Designing a minibinder against a YlbF family regulator

The target was a YlbF family regulator from Lachnospiraceae.

Target sequence: MDPVALQTEELISAIRSSRDYLRYKKCEEQLRQNPELKKKVDEYRVRNFQLQQTDRDLFDESDEVLREFGSVLKNPLAAEYLDAESSVCRMVQRVVNYINKSVAVDIPEMEKPGH

Starting binder: MSSEEINEEIEKVLEKARELMKEAEEGKYSKEKTLAKLRKLFRDHQYYYKELEKLDDPSPFLFQYMQSVLHFLQNVKREIESQ

Computed backbone of the complex, before any changes:
């Protein structure tokens, strides 16, 4: 077996057995049992995705989101779910960044003129 | 900016936001000054999000992490404004 593939499988196993990943999966299961709350959490996430595309001041544009979703954001399960998701995403990004730093390949810069 | 640079910078935004929330709890700044500092963090996040959009194939985990940092900034805003 290719040693890189073997070690990659071990890394995936470590991620999937980590505290952050298990907490995320537990929250995901609990949220599935509360579909009305899950719907509101998903709406909040879609709204934030749309908000991030604004050219206006993001601080000011957040006012309506906070007004509309304030009660959802105070819900302990929703809060825990979003925090757990953040922790998993951060963990995976740190792994990707370590790989990129550690096994750099010289890639030519491909920037557009005038930028 | 590279994906790695964006990730490093947005982590700094998160760390600064955590510190700001702690300082606000300790009463270090007026409400007005705290919100001004928070607005700068929102501007920083907005700048790095636009840098992320320039990447050809950015990791979905980086997009989600960026969104989670915005969520944290919004929580800090809600907490400070409700005082």
């Amino acid at each position: 077996m290719d040693p890189v593939a073997l070690q990659t499988e071990e890394l995936i196993s470590a991620i999937r057995s980590s505290r952050d990943y298990l907490r995320y999966k537990k929250c995901e299961e609990q949220l599935r049992q509360n579909p009305e709350l899950k719907k509101k959490v998903d709406e909040y996430r879609v709204r934030n995705f749309q908000l991030q595309q604004t050219d206006r001041d993001l601080f000011d544009e957040s006012d309506e989101v906070l007004r509309e979703f304030g009660s959802v954001l105070k819900n302990p399960l929703a809060a825990e779910y979003l925090d757990a998701e953040s922790s998993v995403c951060r963990m995976v990004q740190r792994v990707v960044n370590y790989i990129n730093k550690s096994v750099a390949v010289d890639i030519p810069e491909m920037e557009k003129p005038g930028h | 900016m590279s994906s790695e640079e964006i990730n490093e910078e947005i982590e700094k935004v998160l760390e600064k936001a955590r510190e700001l929330m702690k300082e606000a709890e300790e009463g270090k700044y007026s409400k007005e000054k705290t919100l001004a500092k928070l607005r700068k963090l929102f501007r920083d996040h907005q700048y790095y999000y636009k840098e992320l959009e320039k990447l050809d194939d950015p990791s979905p985990f980086l997009f989600q992490y960026m969104q989670s940092v915005l969520h944290f900034l919004q929580n800090v805003k809600r907490e400070i404004e409700s005082q």

Every structure and outcome here was computed, and none was measured.

1. The variant with R39F, Y65L and N75F was predicted to bind far worse. On the binder's second helix, R39 had formed salt bridges with the target's D57 and D60, whereas phenylalanine kept only the contact with target F59. On the third helix, L65 lost the tyrosine's contact with target R90, and F75 found no steady partner.

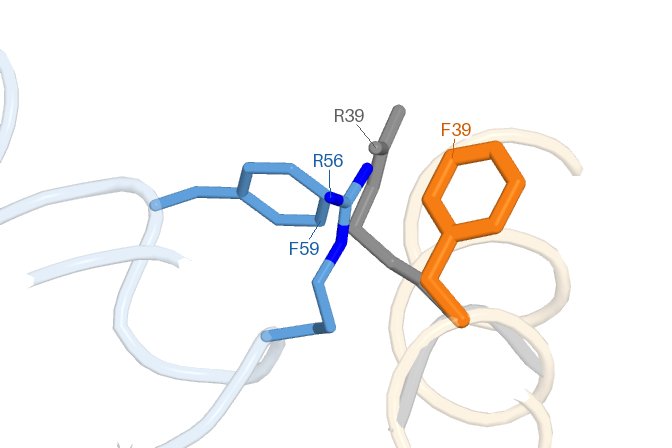
R39F near target R56 and F59, with the old binder laid onto the new pose (old side chain gray, new orange, target blue). These views use one predicted model apiece and draw its polar contacts as dashes; the description keeps to bonds found in a majority of the models.

2. N7V, Y65F and Q67D left the ranking about level. V7, on the first helix, moved from the target's N97 to Q93, and D67 traded a hydrogen bond to the target's R45 backbone for one to Q52. F65 still lay against target R90, suggesting that this contact did not need the tyrosine hydroxyl.

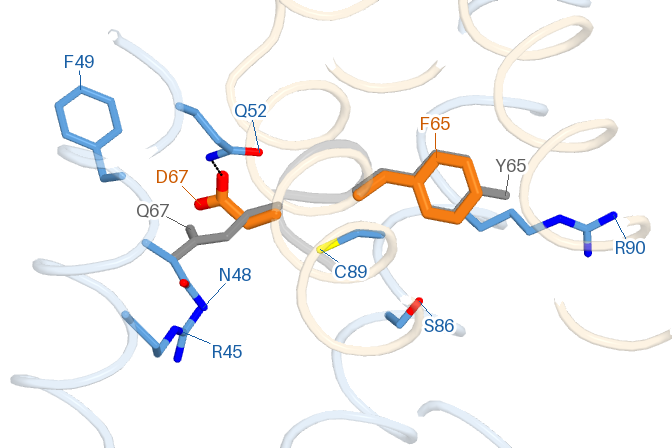
Q67D and Y65F with target R45, N48, Q52 and R90.

3. With F42L, L70Q and R78W, the modelled interface deteriorated. L42 still touched the target's L58 and F59, Q70 added hydrogen bonds to target N48 and Q52, and W78 reached beyond target L66 to L73 and K74. A smaller side chain at 42, or a polar one beside target L58, may have cost more than these additions repaid.

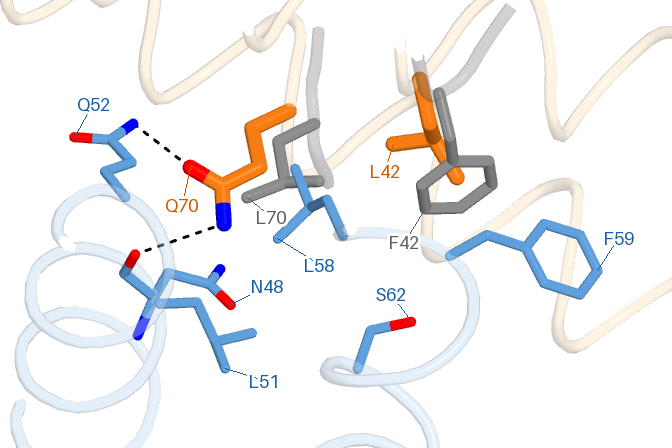
L70Q and F42L with target N48, Q52, L58 and F59.

4. L38I, R78L and E81P made little difference to predicted binding. I38 preserved the contact with target F59, while position 78 shifted from the target's L66 to L73 and K74. Proline removed a negative charge near target D63, but proline also strains helices, which may have offset any relief.

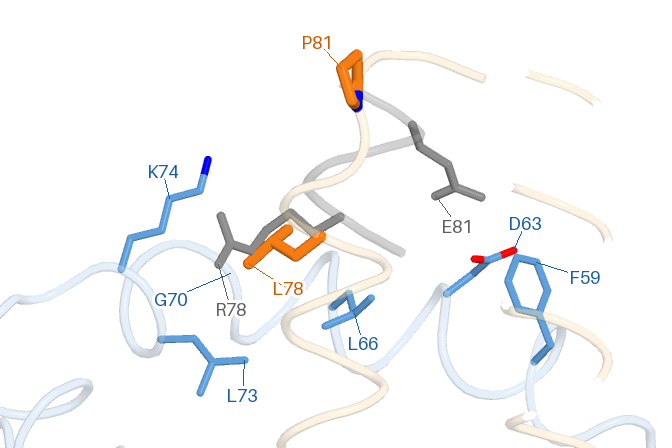
R78L and E81P with target D63, L66, L73 and K74.

5. Predicted binding was much weaker with R39Q, F42A and L62K. Q39 replaced the arginine's salt bridges with a hydrogen bond to target D57. A42 no longer reached target L58, and K62 only grazed target Q93, which leucine had rested against. Removing the ring at 42 plausibly left a gap beside the target's hydrophobic L58 and F59.

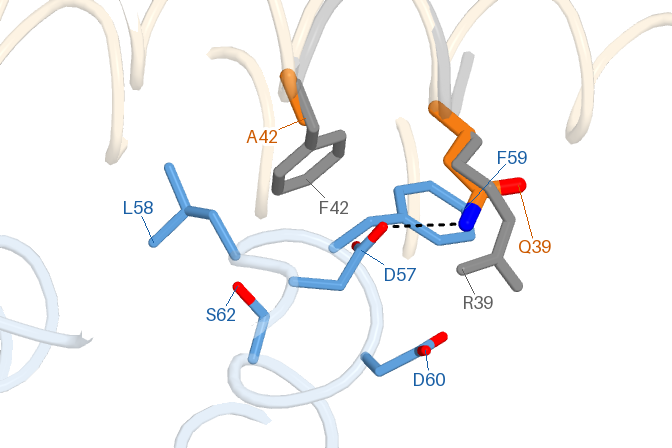
R39Q and F42A with target D57, L58, F59 and D60.

6. Q67R, Q74R and R78M together ranked lower. R67 lay across the target's F49 and Q52, R74 retained the glutamine's hydrogen bonds to target Y44, N48 and S62, and M78 stayed on target L66. Elsewhere, the binder's Q46 lost its bond to the target's L58 backbone. The long arginines may have crowded the interface, though the contacts gave no clear cause.

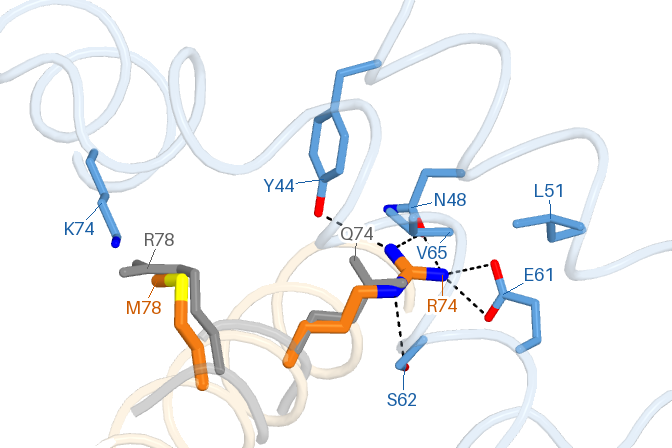
Q74R and R78M with target Y44, N48, S62 and K74.

7. The R39I, Y65L and R78Y variant was on a par with the baseline. I39 gave up the salt bridges but still touched target F59, L65 this time held on to target R90, and Y78 spread over the target's L66, L73 and K74. Losing the charge at 39 was therefore tolerable here, and probably did not alone explain the first variant's drop.

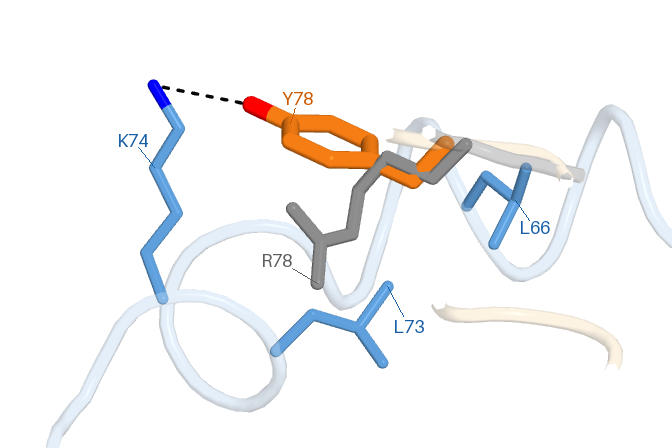
R78Y with target L66, L73 and K74.

8. L35Y, Q46V and K77V proved far inferior by the score. Y35 remained against target F59. Q46, however, had hydrogen-bonded to the target's backbone at T54, R56 and L58, which valine's side chain cannot do, and V77 lost the lysine's salt bridge to target D63. Stripping these polar anchors was the likeliest cause, though their effects could not be separated.

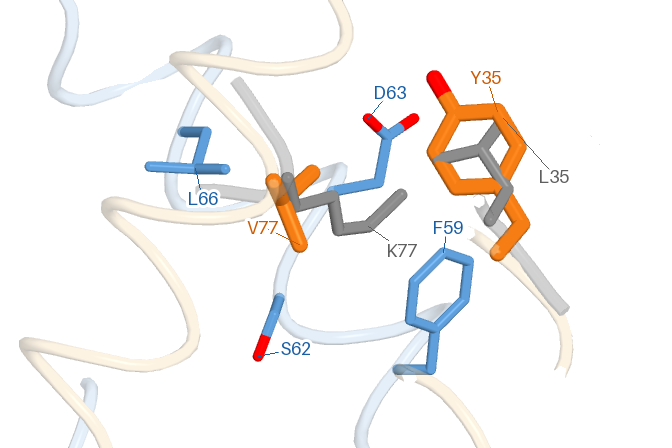
K77V and L35Y with target F59, S62, D63 and L66.

9. The ranking hardly moved with E8P, H45L and L70F. P8 dropped the salt bridge to target K101, and L45 all but left target Q52. F70 kept the leucine's partners, target N48, Q52 and L58, and added L51, so this site appeared to have room for a larger hydrophobic group.

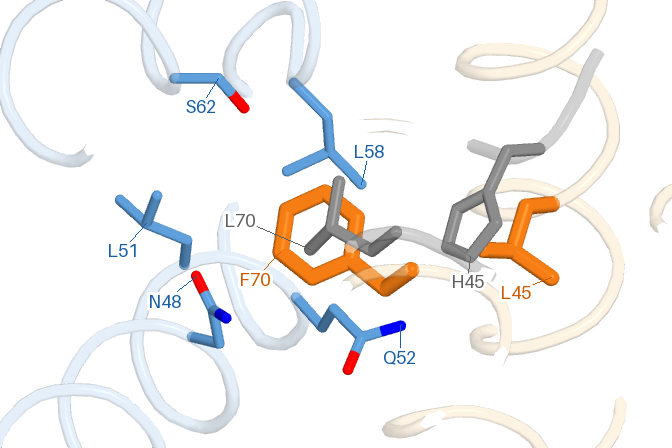
L70F and H45L with target N48, L51, Q52 and L58.

10. L35Y, S68P and H71Q were predicted to bind about as well as the baseline. Y35 drifted nearly clear of target F59, P68 lost the serine's hydrogen bond to target S86 but touched C89, and Q71 kept a contact with target Y44 without the histidine's hydrogen bond. Tolerance of L35Y here pointed further toward Q46V or K77V in variant 8.

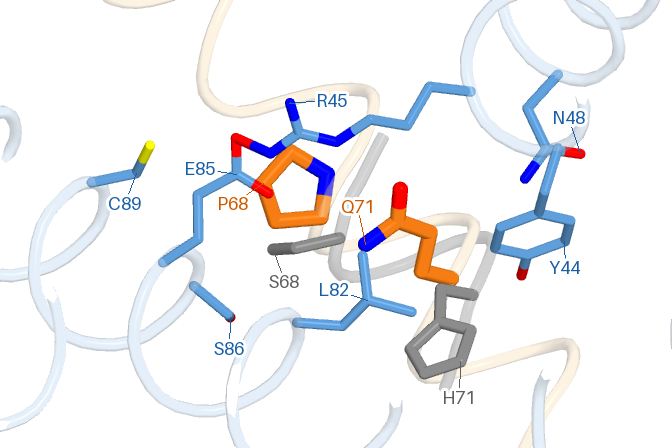
H71Q and S68P with target Y44, L82, S86 and C89.

11. Under L35W, F42W and K54N, the modelled interface deteriorated sharply. N54 sat at the fringe, and both tryptophans still met target F59. W42 also extended to target S62, while the binder's Q74 lost its hold on that serine. The bigger rings may have overfilled the space.

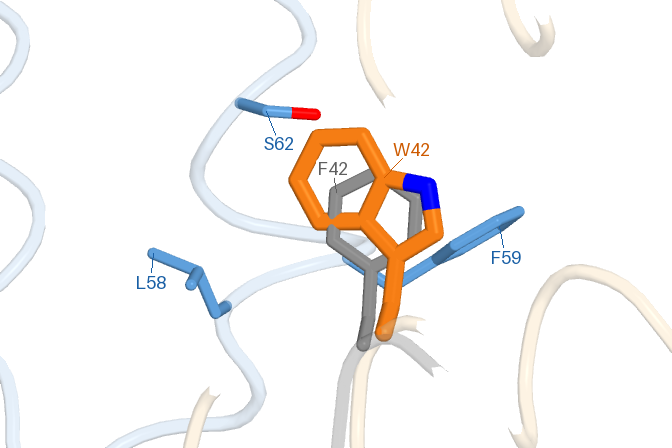
F42W with target L58, F59 and S62.

12. E8Y, K50V and Q74M brought no real change in rank. Y8 lost the salt bridge to target K101, and V50 gave up the lysine's links to target T54 and D55. M74 exchanged the glutamine's hydrogen bonds for added nonpolar contact with target L51 and V65, hinting that this position need not be polar.

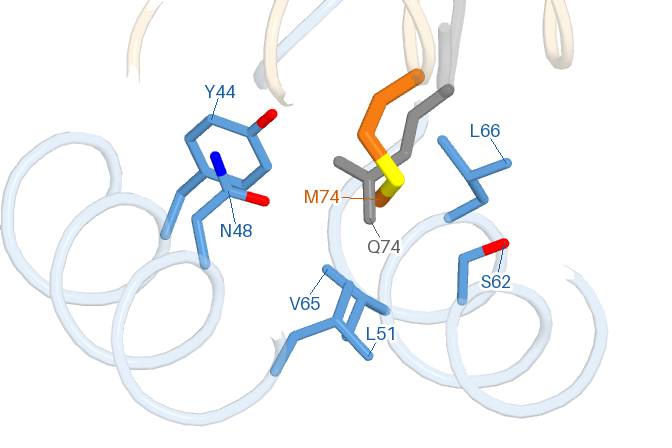
Q74M with target Y44, N48, L51, S62 and V65.

13. R18E, L62F and Q67G were predicted to bind better, and became the new baseline. R18 had had no steady partner, but glutamate formed a salt bridge with target R90, turning a like charge into a complementary one. F62 stayed against target Q93, though without the earlier backbone hydrogen bond. G67 bonded to target Q52 through its backbone, perhaps because shedding the side chain allowed a closer approach.

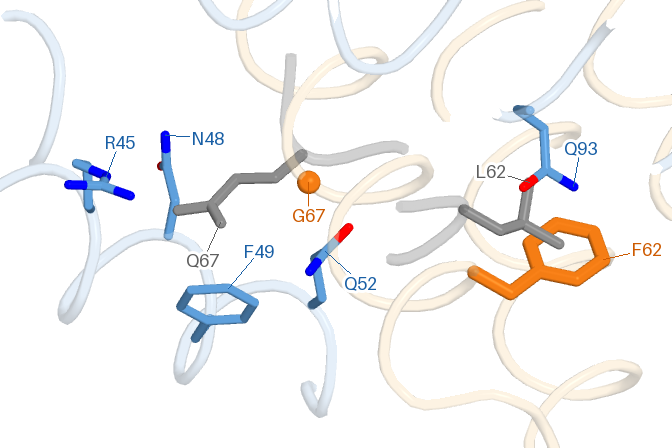
Q67G and L62F with target R45, N48, Q52 and Q93.

14. Against that baseline, L35V, R39Y and F42A ranked far lower. V35 fell short of target F59, Y39 offered a hydrogen bond to target D60 in place of the salt bridges, and A42 again lost target L58. As in variant 5, a thinner hydrophobic cover over this patch was a plausible cause.

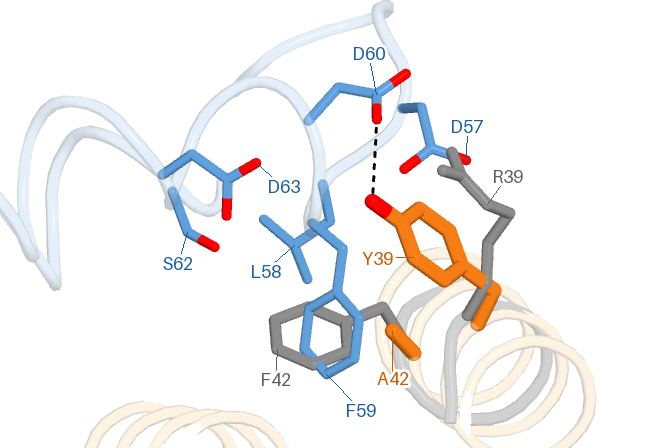
R39Y and F42A with target D57, L58, F59 and D60.

15. The modelled interface improved with G67A, Q74A and R78L, and all were carried forward. A67 touched target F49 and added a backbone hydrogen bond to target N48; alanine also suits a helix better than glycine. A74 surrendered the glutamine's hydrogen bonds but stayed on target L66, while L78 now met both L66 and L73. Compact nonpolar side chains may have seated the third helix more snugly, though R78L had brought no gain in variant 4's combination.

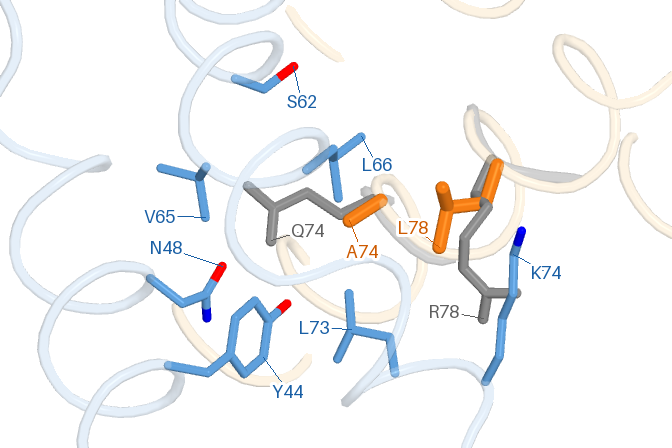
Q74A and R78L with target Y44, N48, S62, L66 and L73.

16. S68A, E81K and S82D gave much weaker predicted binding. A68 touched target S86 as serine had, K81 removed the like charge near target D63 without gaining a partner, and D82 formed a salt bridge with target K74. The binder's H45 and A74 lost their contacts, but these changes did not readily explain so large a fall.

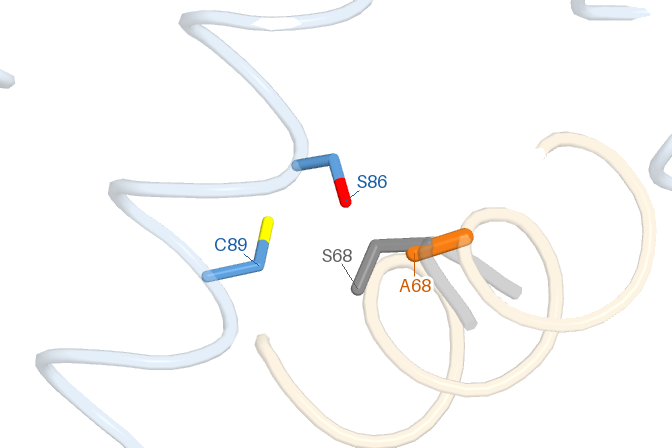
S68A with target S86 and C89.

17. With E8D, D56P and F62L, the variant ranked about even, and the baseline stood. D8 engaged the target's N97 and K101, where glutamate had been only marginally involved, and P56, in a loop, brushed target K112. L62 still met target Q93, although the binder's F61 lost its contacts. This suggested that phenylalanine at 62 was not essential.

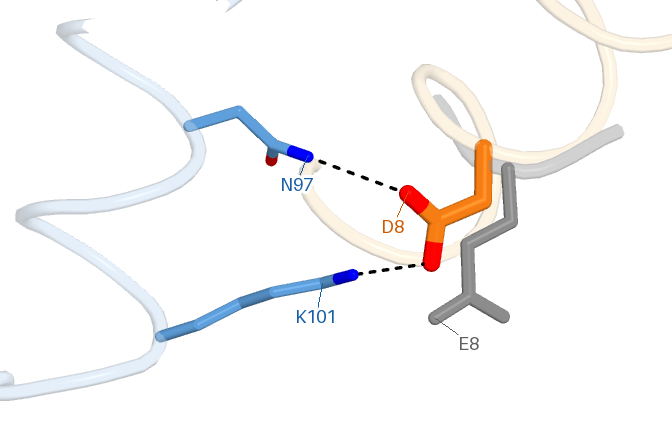
E8D with target N97 and K101.

The best design overall was variant 15. It carried R18E, L62F, Q67A, Q74A and R78L, ranked higher than the start and had a confidently predicted interface.

Final binder: MSSEEINEEIEKVLEKAEELMKEAEEGKYSKEKTLAKLRKLFRDHQYYYKELEKLDDPSPFFFQYMASVLHFLANVKLEIESQ

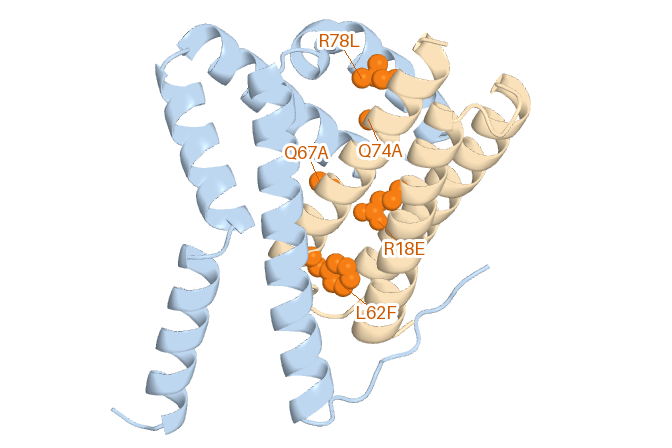
The final complex, with the target pale blue, the binder pale orange and side chains that differ from the start as orange spheres.

What the predictions favored for this target was hydrophobic cover over its L58 and F59, supplied by the binder's L35, L38, F42 and L70. Phenylalanine looked the best fit at 42, since every variant with a smaller or larger residue there ranked lower, although always alongside other substitutions. Position 70 accepted leucine or phenylalanine. The preferred polar anchors were the binder's Q46, bonded to the target's backbone around T54 to L58, and K77, paired with target D63. Binder R39 paired with target D60, but isoleucine was tolerated in one combination.

Along the third helix, the predictions favored alanine at 67 and 74, leucine at 78 facing the target's L66 and L73, and leucine or phenylalanine at 62 beside target Q93. The binder's F61 and Y65 covered target C89 and its neighbors, while E11 and E18 complemented target R90. The changes to avoid, judged from combined substitutions, were resizing F42, removing the Q46 and K77 anchors together, and placing glutamine at 70, lysine at 62 or arginines at 67 and 74.